# Reading a nanobody's fit to ketosteroid isomerase, one change at a time

The target is a bacterial ketosteroid isomerase, an enzyme that shifts a double bond within steroid molecules. The binder is a nanobody, a single antibody domain that usually grips its target with three loops, CDR1, CDR2 and CDR3, held up by a framework.

Nothing here was tested in the laboratory: the structures and the effects on binding are all a model's predictions.

Target sequence: MFDAQNATNRARQAAIPKGDIETLCAIHLPDARIWHDHDQATRSVEQNLQVLASVVKNIAGRRYEEIRRHATPTGFVQQHVLRGRAPNGAPLEVPACIVCAVAGGRITRLDEYLDSAQLEALRG

Starting nanobody: DVQLQASGGGSVQAGGSLRLSCVASQNVSTFSSMGWYRQVPGSQRERVALIAYTITEYAGSVEGRFTISRDNAKNSIYLQMNNLKPEDSAVYYCRAINIDSYWGQGTQVTVSS

Backbone model:
Amino acid sequence: MFDAQNATNRARQAAIPKGDIETLCAIHLPDARIWHDHDQATRSVEQNLQVLASVVKNIAGRRYEEIRRHATPTGFVQQHVLRGRAPNGAPLEVPACIVCAVAGGRITRLDEYLDSAQLEALRG
Amino acid sequence: DVQLQASGGGSVQAGGSLRLSCVASQNVSTFSSMGWYRQVPGSQRERVALIAYTITEYAGSVEGRFTISRDNAKNSIYLQMNNLKPEDSAVYYCRAINIDSYWGQGTQVTVSS
Repeated sequence: MFDAQNATNRARQAAIPKGDIETLCAIHLPDARIWHDHDQATRSVEQNLQVLASVVKNIAGRRYEEIRRHATPTGFVQQHVLRGRAPNGAPLEVPACIVCAVAGGRITRLDEYLDSAQLEALRG
Repeated sequence: DVQLQASGGGSVQAGGSLRLSCVASQNVSTFSSMGWYRQVPGSQRERVALIAYTITEYAGSVEGRFTISRDNAKNSIYLQMNNLKPEDSAVYYCRAINIDSYWGQGTQVTVSS
């Protein structure tokens, strides 16, 4: 159980900065729900991949830093800072916390809390 | 056990078209993603097309010329290859992914100038 949760966690951490759609699809249940605090929207895996495609297109040098991870009985919590550069060249630093539920080695639910003020640089 | 059968390869002159098919032994909707890869001798396999849900991706060298599609009723994916070039000559493999990864047998595509 913990080994499967750790493998899923590490796979997601590596896949997001690369925009690795194959891995992201493999580690989510098809009906997984992804929620973000800044718009309070719940998205399907497909909808979230479309958001990720925009992130990959618009943010250079994407990486997760300052990672802290905590196992829970049903999944994990990860705190991190997403770093990169906006299209205008400005540095981006987006502190975030994700709360994931995992079943059978796949994510069933992901809630992401982030500092939405940092996202304003992407709008221009 | 998942089996993938790729077919539709052959020889064609540059500028021609081919359509590859890949039939899965189970419902293709159960895979998280499927795709087409190609390999020339001495090189690693390169992904040329991917389909996941309604999202498609293509290698830059084939974008605008190749189209991946999926037909759930026939448990199949396809690769329509138009305006073929000699550098498209390769063995083409289909791949299906969920937690595990599955590969089909290759089908040879040969494009003569």

Residues are numbered straight along each chain, not by an antibody numbering scheme. How does the starting design sit on the enzyme? The model cannot say with confidence, so no contact of the starting design can be relied on. Each mutant below is compared with the best design so far, which at first is this starting nanobody.

## 1. T54Y

Q: T54 is a small, polar residue in the binder's CDR2. What happens when the change T54Y puts a large aromatic ring there?

A: The mutant is inferior by the score, so the starting nanobody remains the best design so far. Neither version has a pose the model trusts, so there are no dependable contacts to compare. Tyrosine keeps a hydroxyl group but is much bulkier than threonine, and that extra size may be hard to accommodate. This is an inference from size alone.

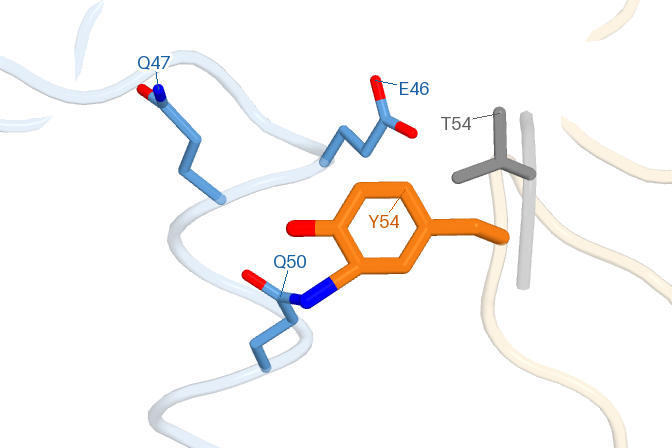
Close-up of T54Y, with the old side chain in gray, the new one in orange and the target's E46, Q47 and Q50 in blue. These views use one predicted model apiece and draw its polar contacts as dashes; the text follows the consensus of the predictions, so the two can differ.

## 2. S32Y + I97H

Q: Two loops change together here. In CDR1, S32Y swaps a small polar side chain for a large aromatic one; in CDR3, I97H swaps a greasy side chain for a polar ring. How does the pair fare?

A: By the score the double mutant is inferior, and neither change is kept. The model places neither the old nor the new residues reliably, so the contacts cannot explain the drop. One possibility is that histidine, being more polar than isoleucine, is less at home in a buried spot. But the changes come as a pair, and nothing here separates the effect of one from the other.

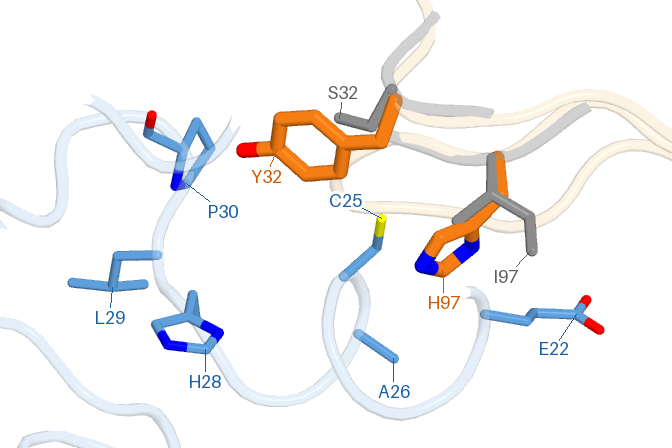
Close-up of S32Y and I97H, with the old binder laid onto the new pose and the target's E22, C25, A26, H28, L29 and P30 drawn.

## 3. Y53L

Q: Y53 sits in CDR2 and offers both an aromatic ring and a hydroxyl group. Y53L replaces it with leucine, which is greasy but has neither. Is the ring worth keeping?

A: It seems so, since the mutant is inferior by the score and tyrosine stays. As the binding pose is uncertain before and after, no contact can be named as lost. The result would fit a position that benefits from an aromatic side chain, or from one that is partly polar, rather than from greasiness alone.

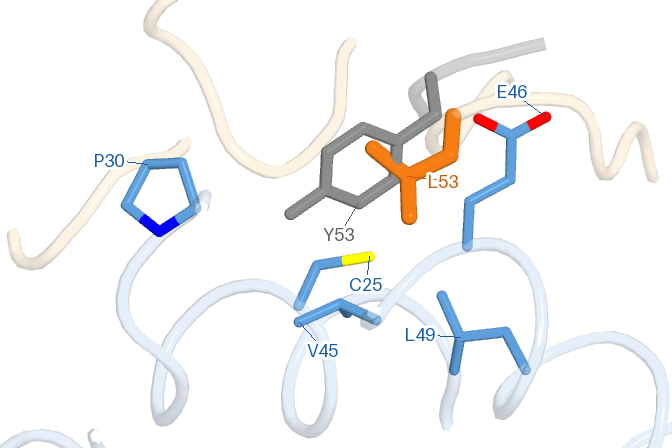
Close-up of Y53L, with the target's C25, P30, V45, E46 and L49 drawn.

## 4. S33N

Q: S33 lies in CDR1, next to S32. S33N keeps the side chain polar but makes it larger and gives it an amide. Does a bigger polar group help?

A: No: this mutant is inferior by the score, and S33 stays in the best design so far. Again the model offers no trustworthy pose for either version. Asparagine's amide needs hydrogen-bonding partners, and burying it without them is costly, which may be the trouble here. The contacts can neither support nor exclude that idea.

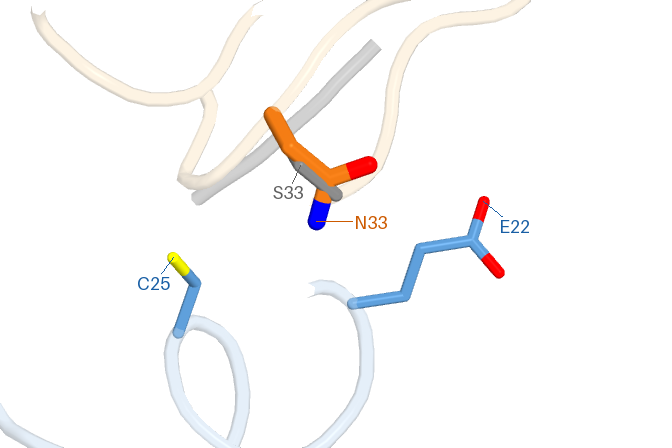
Close-up of S33N, with the target's E22 and C25 drawn.

## 5. R95F

Q: R95 stands at the start of CDR3 and carries a positive charge. R95F removes the charge and puts in a flat, greasy ring. What does the trade do?

A: It leaves the mutant inferior by the score, so the arginine is retained. The change swaps one kind of chemistry for its opposite, and a position that prefers a positive charge would respond this way. That is only an inference, because neither design has a settled pose and no partner for the charge can be identified from this comparison.

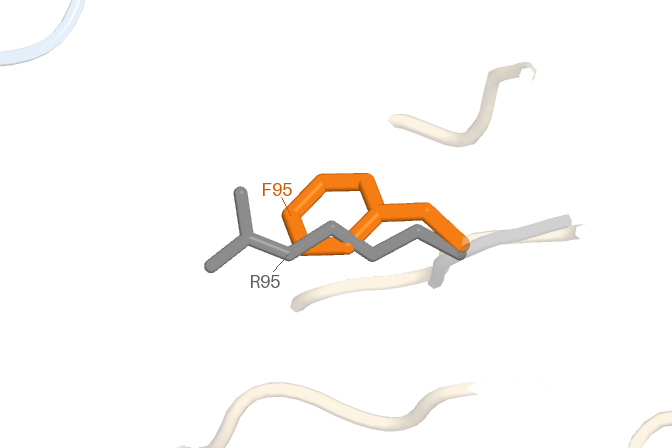
Close-up of R95F, with the old binder laid onto the new pose and no target residue near enough to be drawn.

## 6. I99F

Q: I99 is a greasy residue further along CDR3. I99F keeps the greasy character but exchanges a compact, branched side chain for a wide aromatic ring. Is one as good as the other?

A: Not according to the model, which ranks the mutant inferior by the score. The best design so far is still the starting nanobody. Since both side chains are hydrophobic, greasiness alone cannot account for the difference; the larger ring may simply fit less well. With no confident pose on either side, the contacts leave the question open.

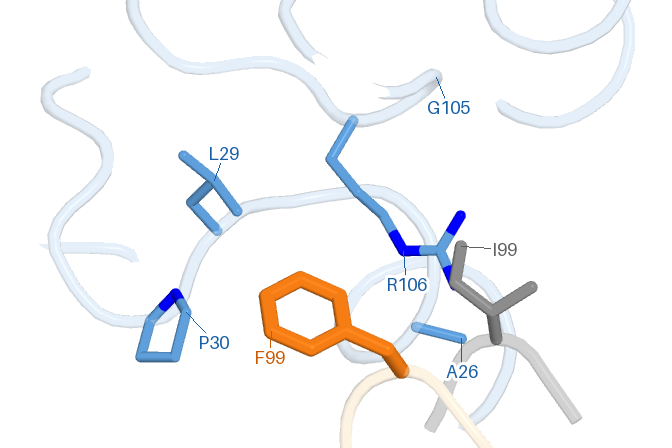
Close-up of I99F, with the target's A26, L29, P30, G105 and R106 drawn.

## 7. S32M + R95K

Q: Two positions change at once. In CDR1, S32M replaces a small polar residue with a long, flexible, greasy one. In CDR3, R95K exchanges one positively charged side chain for another. What does the pair do?

A: The double mutant is far superior by the score and becomes the best design so far, so both changes are carried forward. The model now commits to a pose. In it, the binder's M32 nestles against the target's C25, H28, L29, P30 and V45, while K95 forms a salt bridge with the target's E22. Both contacts make chemical sense: a greasy side chain suits a largely nonpolar patch, and lysine's positive charge suits a glutamate. How much each change contributes is unknown, because they are tried only together.

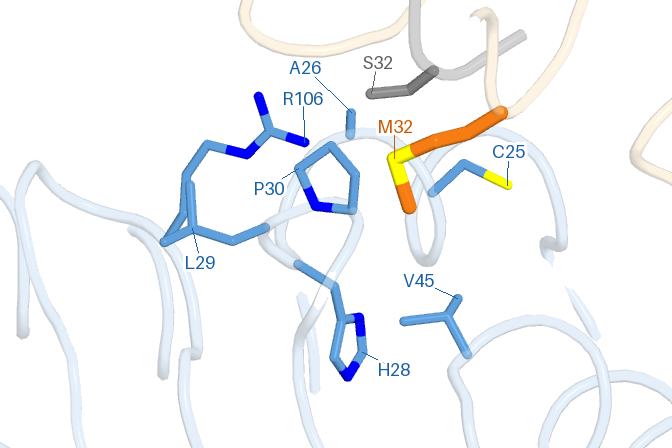
Close-up of S32M, with the target's C25, A26, H28, L29, P30, V45 and R106 drawn.

## 8. I97M

Q: I97 sits in the middle of CDR3. I97M swaps a branched greasy side chain for a straight, more flexible one of similar size. Does the shape matter?

A: The mutant is far inferior by the score, and I97 stays. In the best design so far, I97 rests against the target's E22 and A26; in the mutant, the confident pose is gone and no reliable contact replaces these. Both residues are hydrophobic, so the likelier issue is shape, with the stiffer, branched isoleucine perhaps filling the space better.

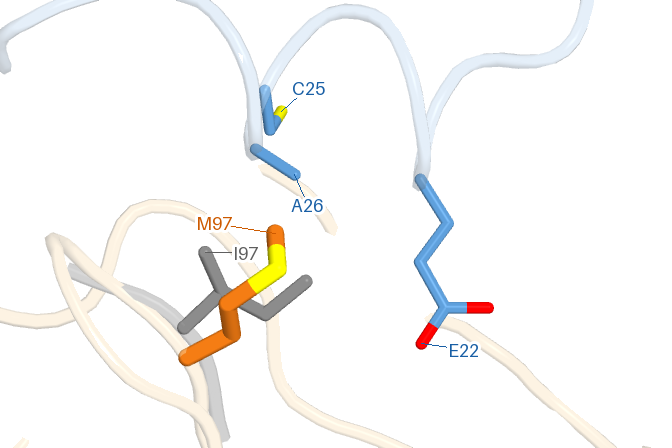
Close-up of I97M, with the target's E22, C25 and A26 drawn.

## 9. I99L

Q: At position 99 in CDR3, I99L moves a branch point along a greasy side chain without altering its size. Can the interface tell the two apart?

A: Barely, if at all: the mutant is about level by the score, and the change is not carried forward. The contacts agree with that. Isoleucine and leucine alike lie against the target's P30, and in both cases the backbone of residue 99 makes a hydrogen bond to the target's R106. A backbone bond does not depend directly on which side chain is present, which may help explain the tolerance.

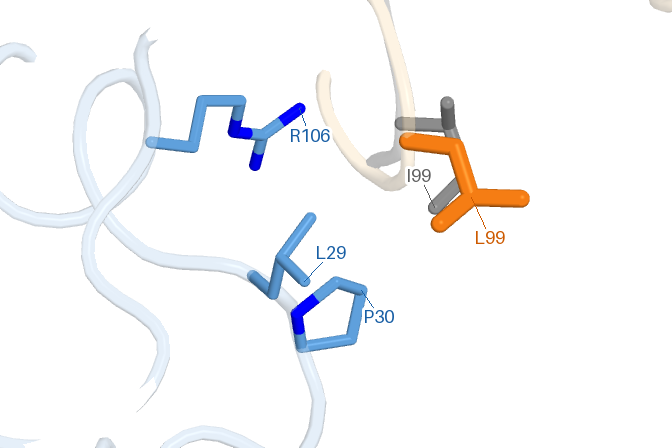
Close-up of I99L, with the target's L29, P30 and R106 drawn.

## 10. L50M + Y53H

Q: Both changes fall in CDR2. L50M trades one greasy side chain for a more flexible one, and Y53H trades a large aromatic ring for a smaller, more polar one. What becomes of the design?

A: It is far inferior by the score, and neither change is kept. Beforehand, L50 packs against the target's I21 and E22, and Y53 against the target's E46 and L49. Afterwards the model no longer has a confident pose. Histidine offers less greasy surface than tyrosine, which could weaken the packing, but the pairing with L50M means the loss cannot be pinned on either change.

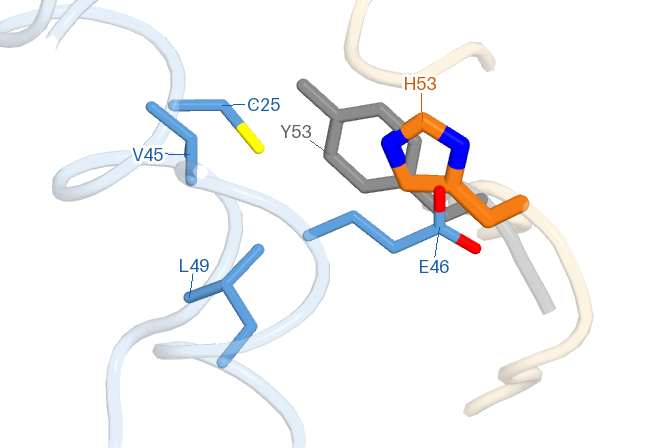
Close-up of Y53H, with the mutant laid onto the earlier design's pose and the target's C25, V45, E46 and L49 drawn.

## 11. Y53D

Q: Now position 53 in CDR2 changes alone. Y53D removes the aromatic ring and puts in a short, negatively charged side chain. How does the target respond?

A: This mutant is far inferior by the score, so Y53 is retained. The tyrosine's packing on the target's E46 and L49 disappears along with the confident pose. Aspartate has little greasy surface to offer L49, and its negative charge would sit poorly beside E46, which is also negative. Here the change is made singly, so the drop does belong to position 53.

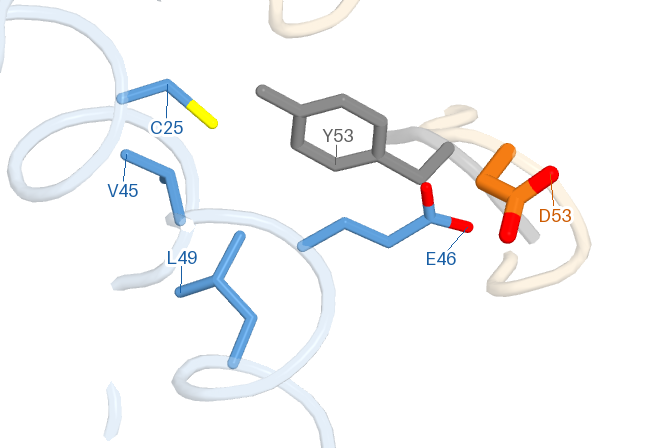
Close-up of Y53D, with the mutant laid onto the earlier design's pose and the target's C25, V45, E46 and L49 drawn.

## 12. I97A

Q: I97A trims the CDR3 isoleucine down to a single methyl group. It stays nonpolar but loses most of its bulk. Is a small greasy residue enough?

A: It is not, by the model's reckoning: the mutant is inferior by the score. I97's contacts with the target's E22 and A26 are no longer predicted with confidence. Alanine is probably too small to fill the same space. Together with the earlier methionine result, this suggests that position 97 needs both bulk and the right shape.

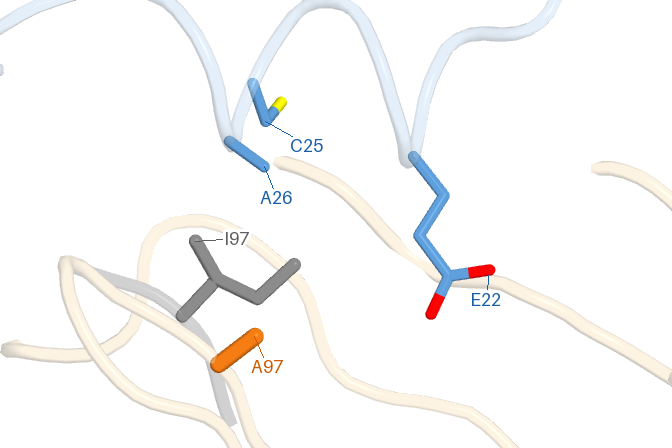
Close-up of I97A, with the target's E22, C25 and A26 drawn.

## 13. T54Q + E57Y

Q: Two CDR2 residues change together. T54Q lengthens a polar side chain, and E57Y replaces a negative charge with an aromatic ring. Do the larger groups find a place?

A: The double mutant is far inferior by the score, and the best design so far is unchanged. In that design T54 makes a hydrogen bond to the target's Q50, and E57 packs against the target's I21; neither contact survives in a confident pose. Both new side chains are larger, so crowding is a reasonable suspicion, though the pair does not reveal which one matters more.

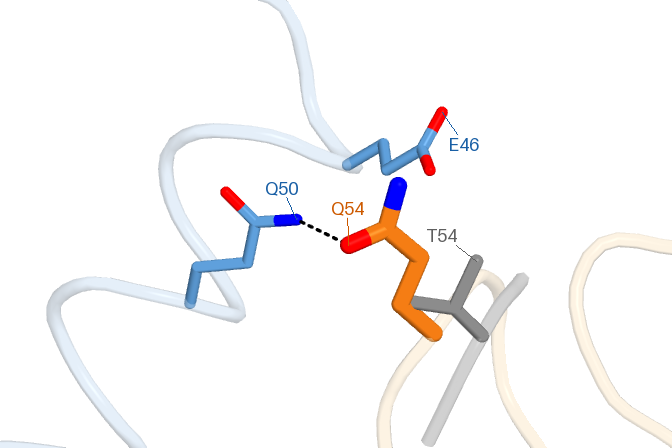
Close-up of T54Q, with the target's E46 and Q50 drawn.

## 14. I99R

Q: Position 99 in CDR3 changes again. I99R replaces a compact greasy side chain with a long, positively charged one. Does the charge belong here?

A: The mutant is superior by the score and becomes the best design so far, with R99 carried forward. Yet the listed contacts are the same: residue 99 still packs on the target's P30, and its backbone still bonds to the target's R106. Attraction to R106 is not an obvious reason, since both arginines are positive. The contacts therefore don't explain the gain; they show only that arginine can keep what isoleucine had.

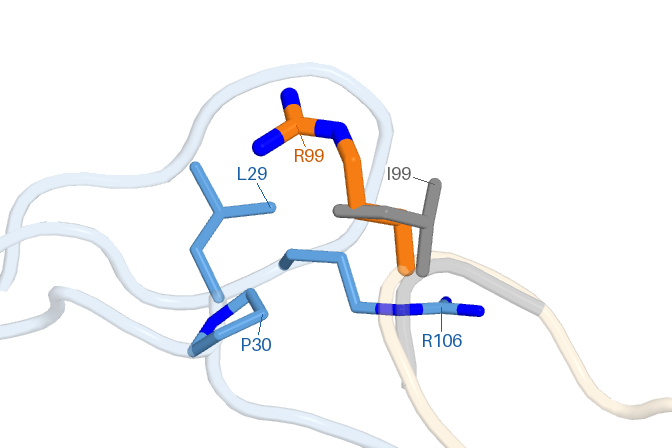
Close-up of I99R, with the target's L29, P30 and R106 drawn.

## 15. M32R

Q: M32R puts a long, positively charged side chain in CDR1 where the greasy methionine sits. Can polar contacts do the methionine's job?

A: Not fully: the mutant is inferior by the score, and M32 stays. R32 does find partners, with its side chain hydrogen-bonding to the backbone of the target's C25 and H28 and packing on C25 and P30. But the packing on H28, L29 and V45 is gone. Elsewhere, A52 and E57 gain contact with the target's I21, and D100 gains a salt bridge with the target's R106, while Y37 loses its packing on E22. The likely lesson is that new polar contacts do not repay the lost greasy ones.

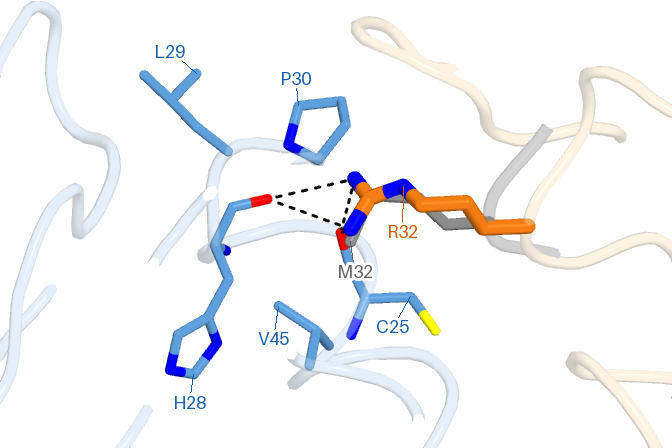
Close-up of M32R, with the target's C25, H28, L29, P30 and V45 drawn.

## 16. S33F

Q: At CDR1 position 33, S33F replaces a small polar residue with a large aromatic ring. Is there room for it?

A: There appears to be, as the mutant is superior by the score and becomes the best design so far. F33 is carried forward. S33 touches only the target's C25, whereas F33 packs on both C25 and E22. The change has a cost: R47 no longer packs on E22, and L50 loses its packing on I21 and E22. The ring's larger greasy surface probably outweighs those losses.

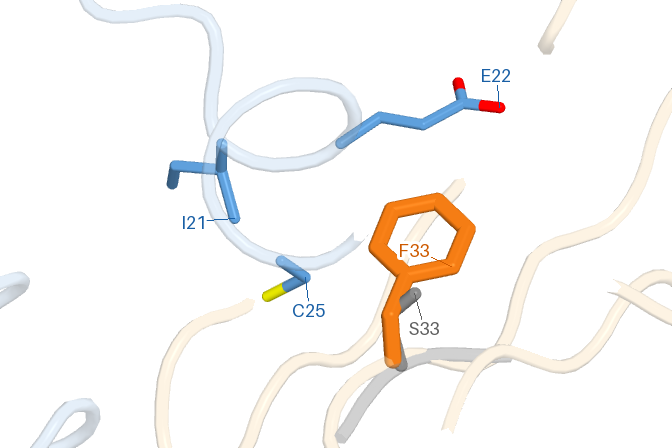
Close-up of S33F, with the target's I21, E22 and C25 drawn.

## 17. I97M

Q: With F33 and R99 now in place, the surroundings of CDR3 have altered. Does I97M read differently in this new setting?

A: It does not: the mutant is again far inferior by the score, and I97 stays. This time the contacts do not foretell the result. M97 packs on the target's A26, just as I97 does, and the mutant even regains packing by R47 on E22 and by L50 on I21 and E22. Methionine's greater flexibility may carry a cost that a list of contacts does not show.

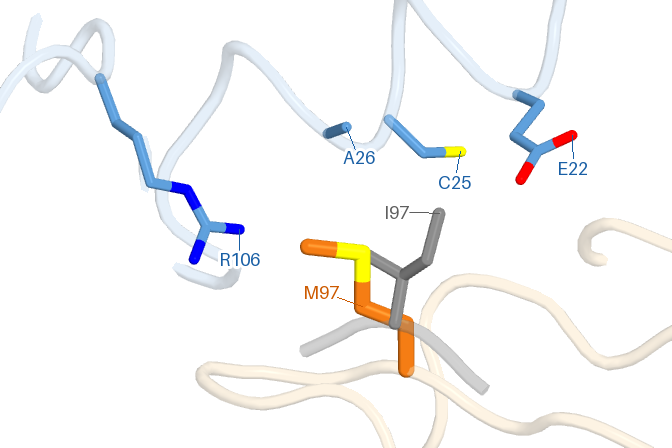
Close-up of I97M, with the target's E22, C25, A26 and R106 drawn.

## 18. S101D

Q: S101, near the end of CDR3, has a small polar side chain. S101D gives it a negative charge. Does the charge pay off?

A: The mutant is about level by the score, so the change is not carried forward. S101 has no lasting contact with the target, while D101 forms a salt bridge with the target's R106, and I97 also gains packing on C25. Opposite charges attract, but both must give up water to meet, which may cancel much of the benefit.

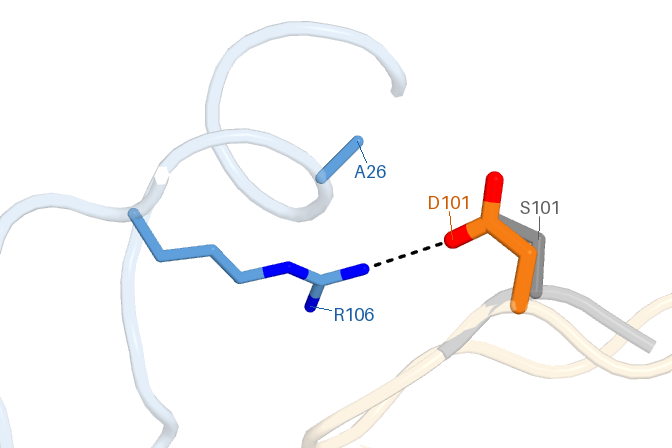
Close-up of S101D, with the target's A26 and R106 drawn.

## The final design

The best design overall is the one that carries S32M + R95K + I99R + S33F. It is far superior by the score to the starting nanobody, and the model is confident of its predicted interface.

Final nanobody: DVQLQASGGGSVQAGGSLRLSCVASQNVSTFMFMGWYRQVPGSQRERVALIAYTITEYAGSVEGRFTISRDNAKNSIYLQMNNLKPEDSAVYYCKAINRDSYWGQGTQVTVSS

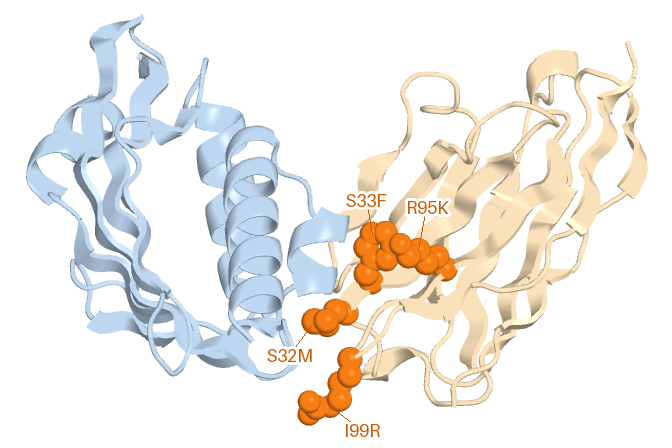
The whole final complex, with the target in pale blue, the binder in pale orange and the side chains that differ from the start as orange spheres.

## What this target wants from a binder

The predictions favor a binder that sets greasy side chains against the target's C25, A26, P30 and L49, and positive charge beside its E22.

In CDR1, position 32 favors a greasy, flexible side chain: M32 packs on C25 and P30, and arginine is a poorer substitute. Position 33 favors a large aromatic ring, with F33 against E22 and C25; the asparagine tried there, in the starting design, does worse.

In CDR2, position 53 favors tyrosine, which packs on V45, E46 and L49. Leucine and aspartate both score lower, and so does histidine, though only alongside L50M. T54 bonds to Q50 and is best left small; tyrosine scores lower, as does glutamine when paired with E57Y. I55 packs on I21 and L49 but is never varied, so its needs are untested.

In CDR3, position 95 favors a positive charge. K95 pairs with E22, as does R47 from the framework, where Y37 also bonds to E22. Phenylalanine at 95 scores lower, but lysine's own share of the gain is unknown because it arrives with S32M. Position 97 is the strictest: isoleucine packs on A26, and methionine and alanine both fall short, as does histidine paired with S32Y. Position 99 is more forgiving, with leucine about equal to isoleucine and arginine better, though phenylalanine scores lower in the starting design. There, and at N98, the backbone bonds to R106.

What the predictions advise against is trimming or reshaping I97, placing a negative charge near E46, and giving up greasy packing at position 32 for polar contacts. They also caution against counting contacts alone: S101D gains a salt bridge without a clear benefit, and I97M gains packing yet falls far behind.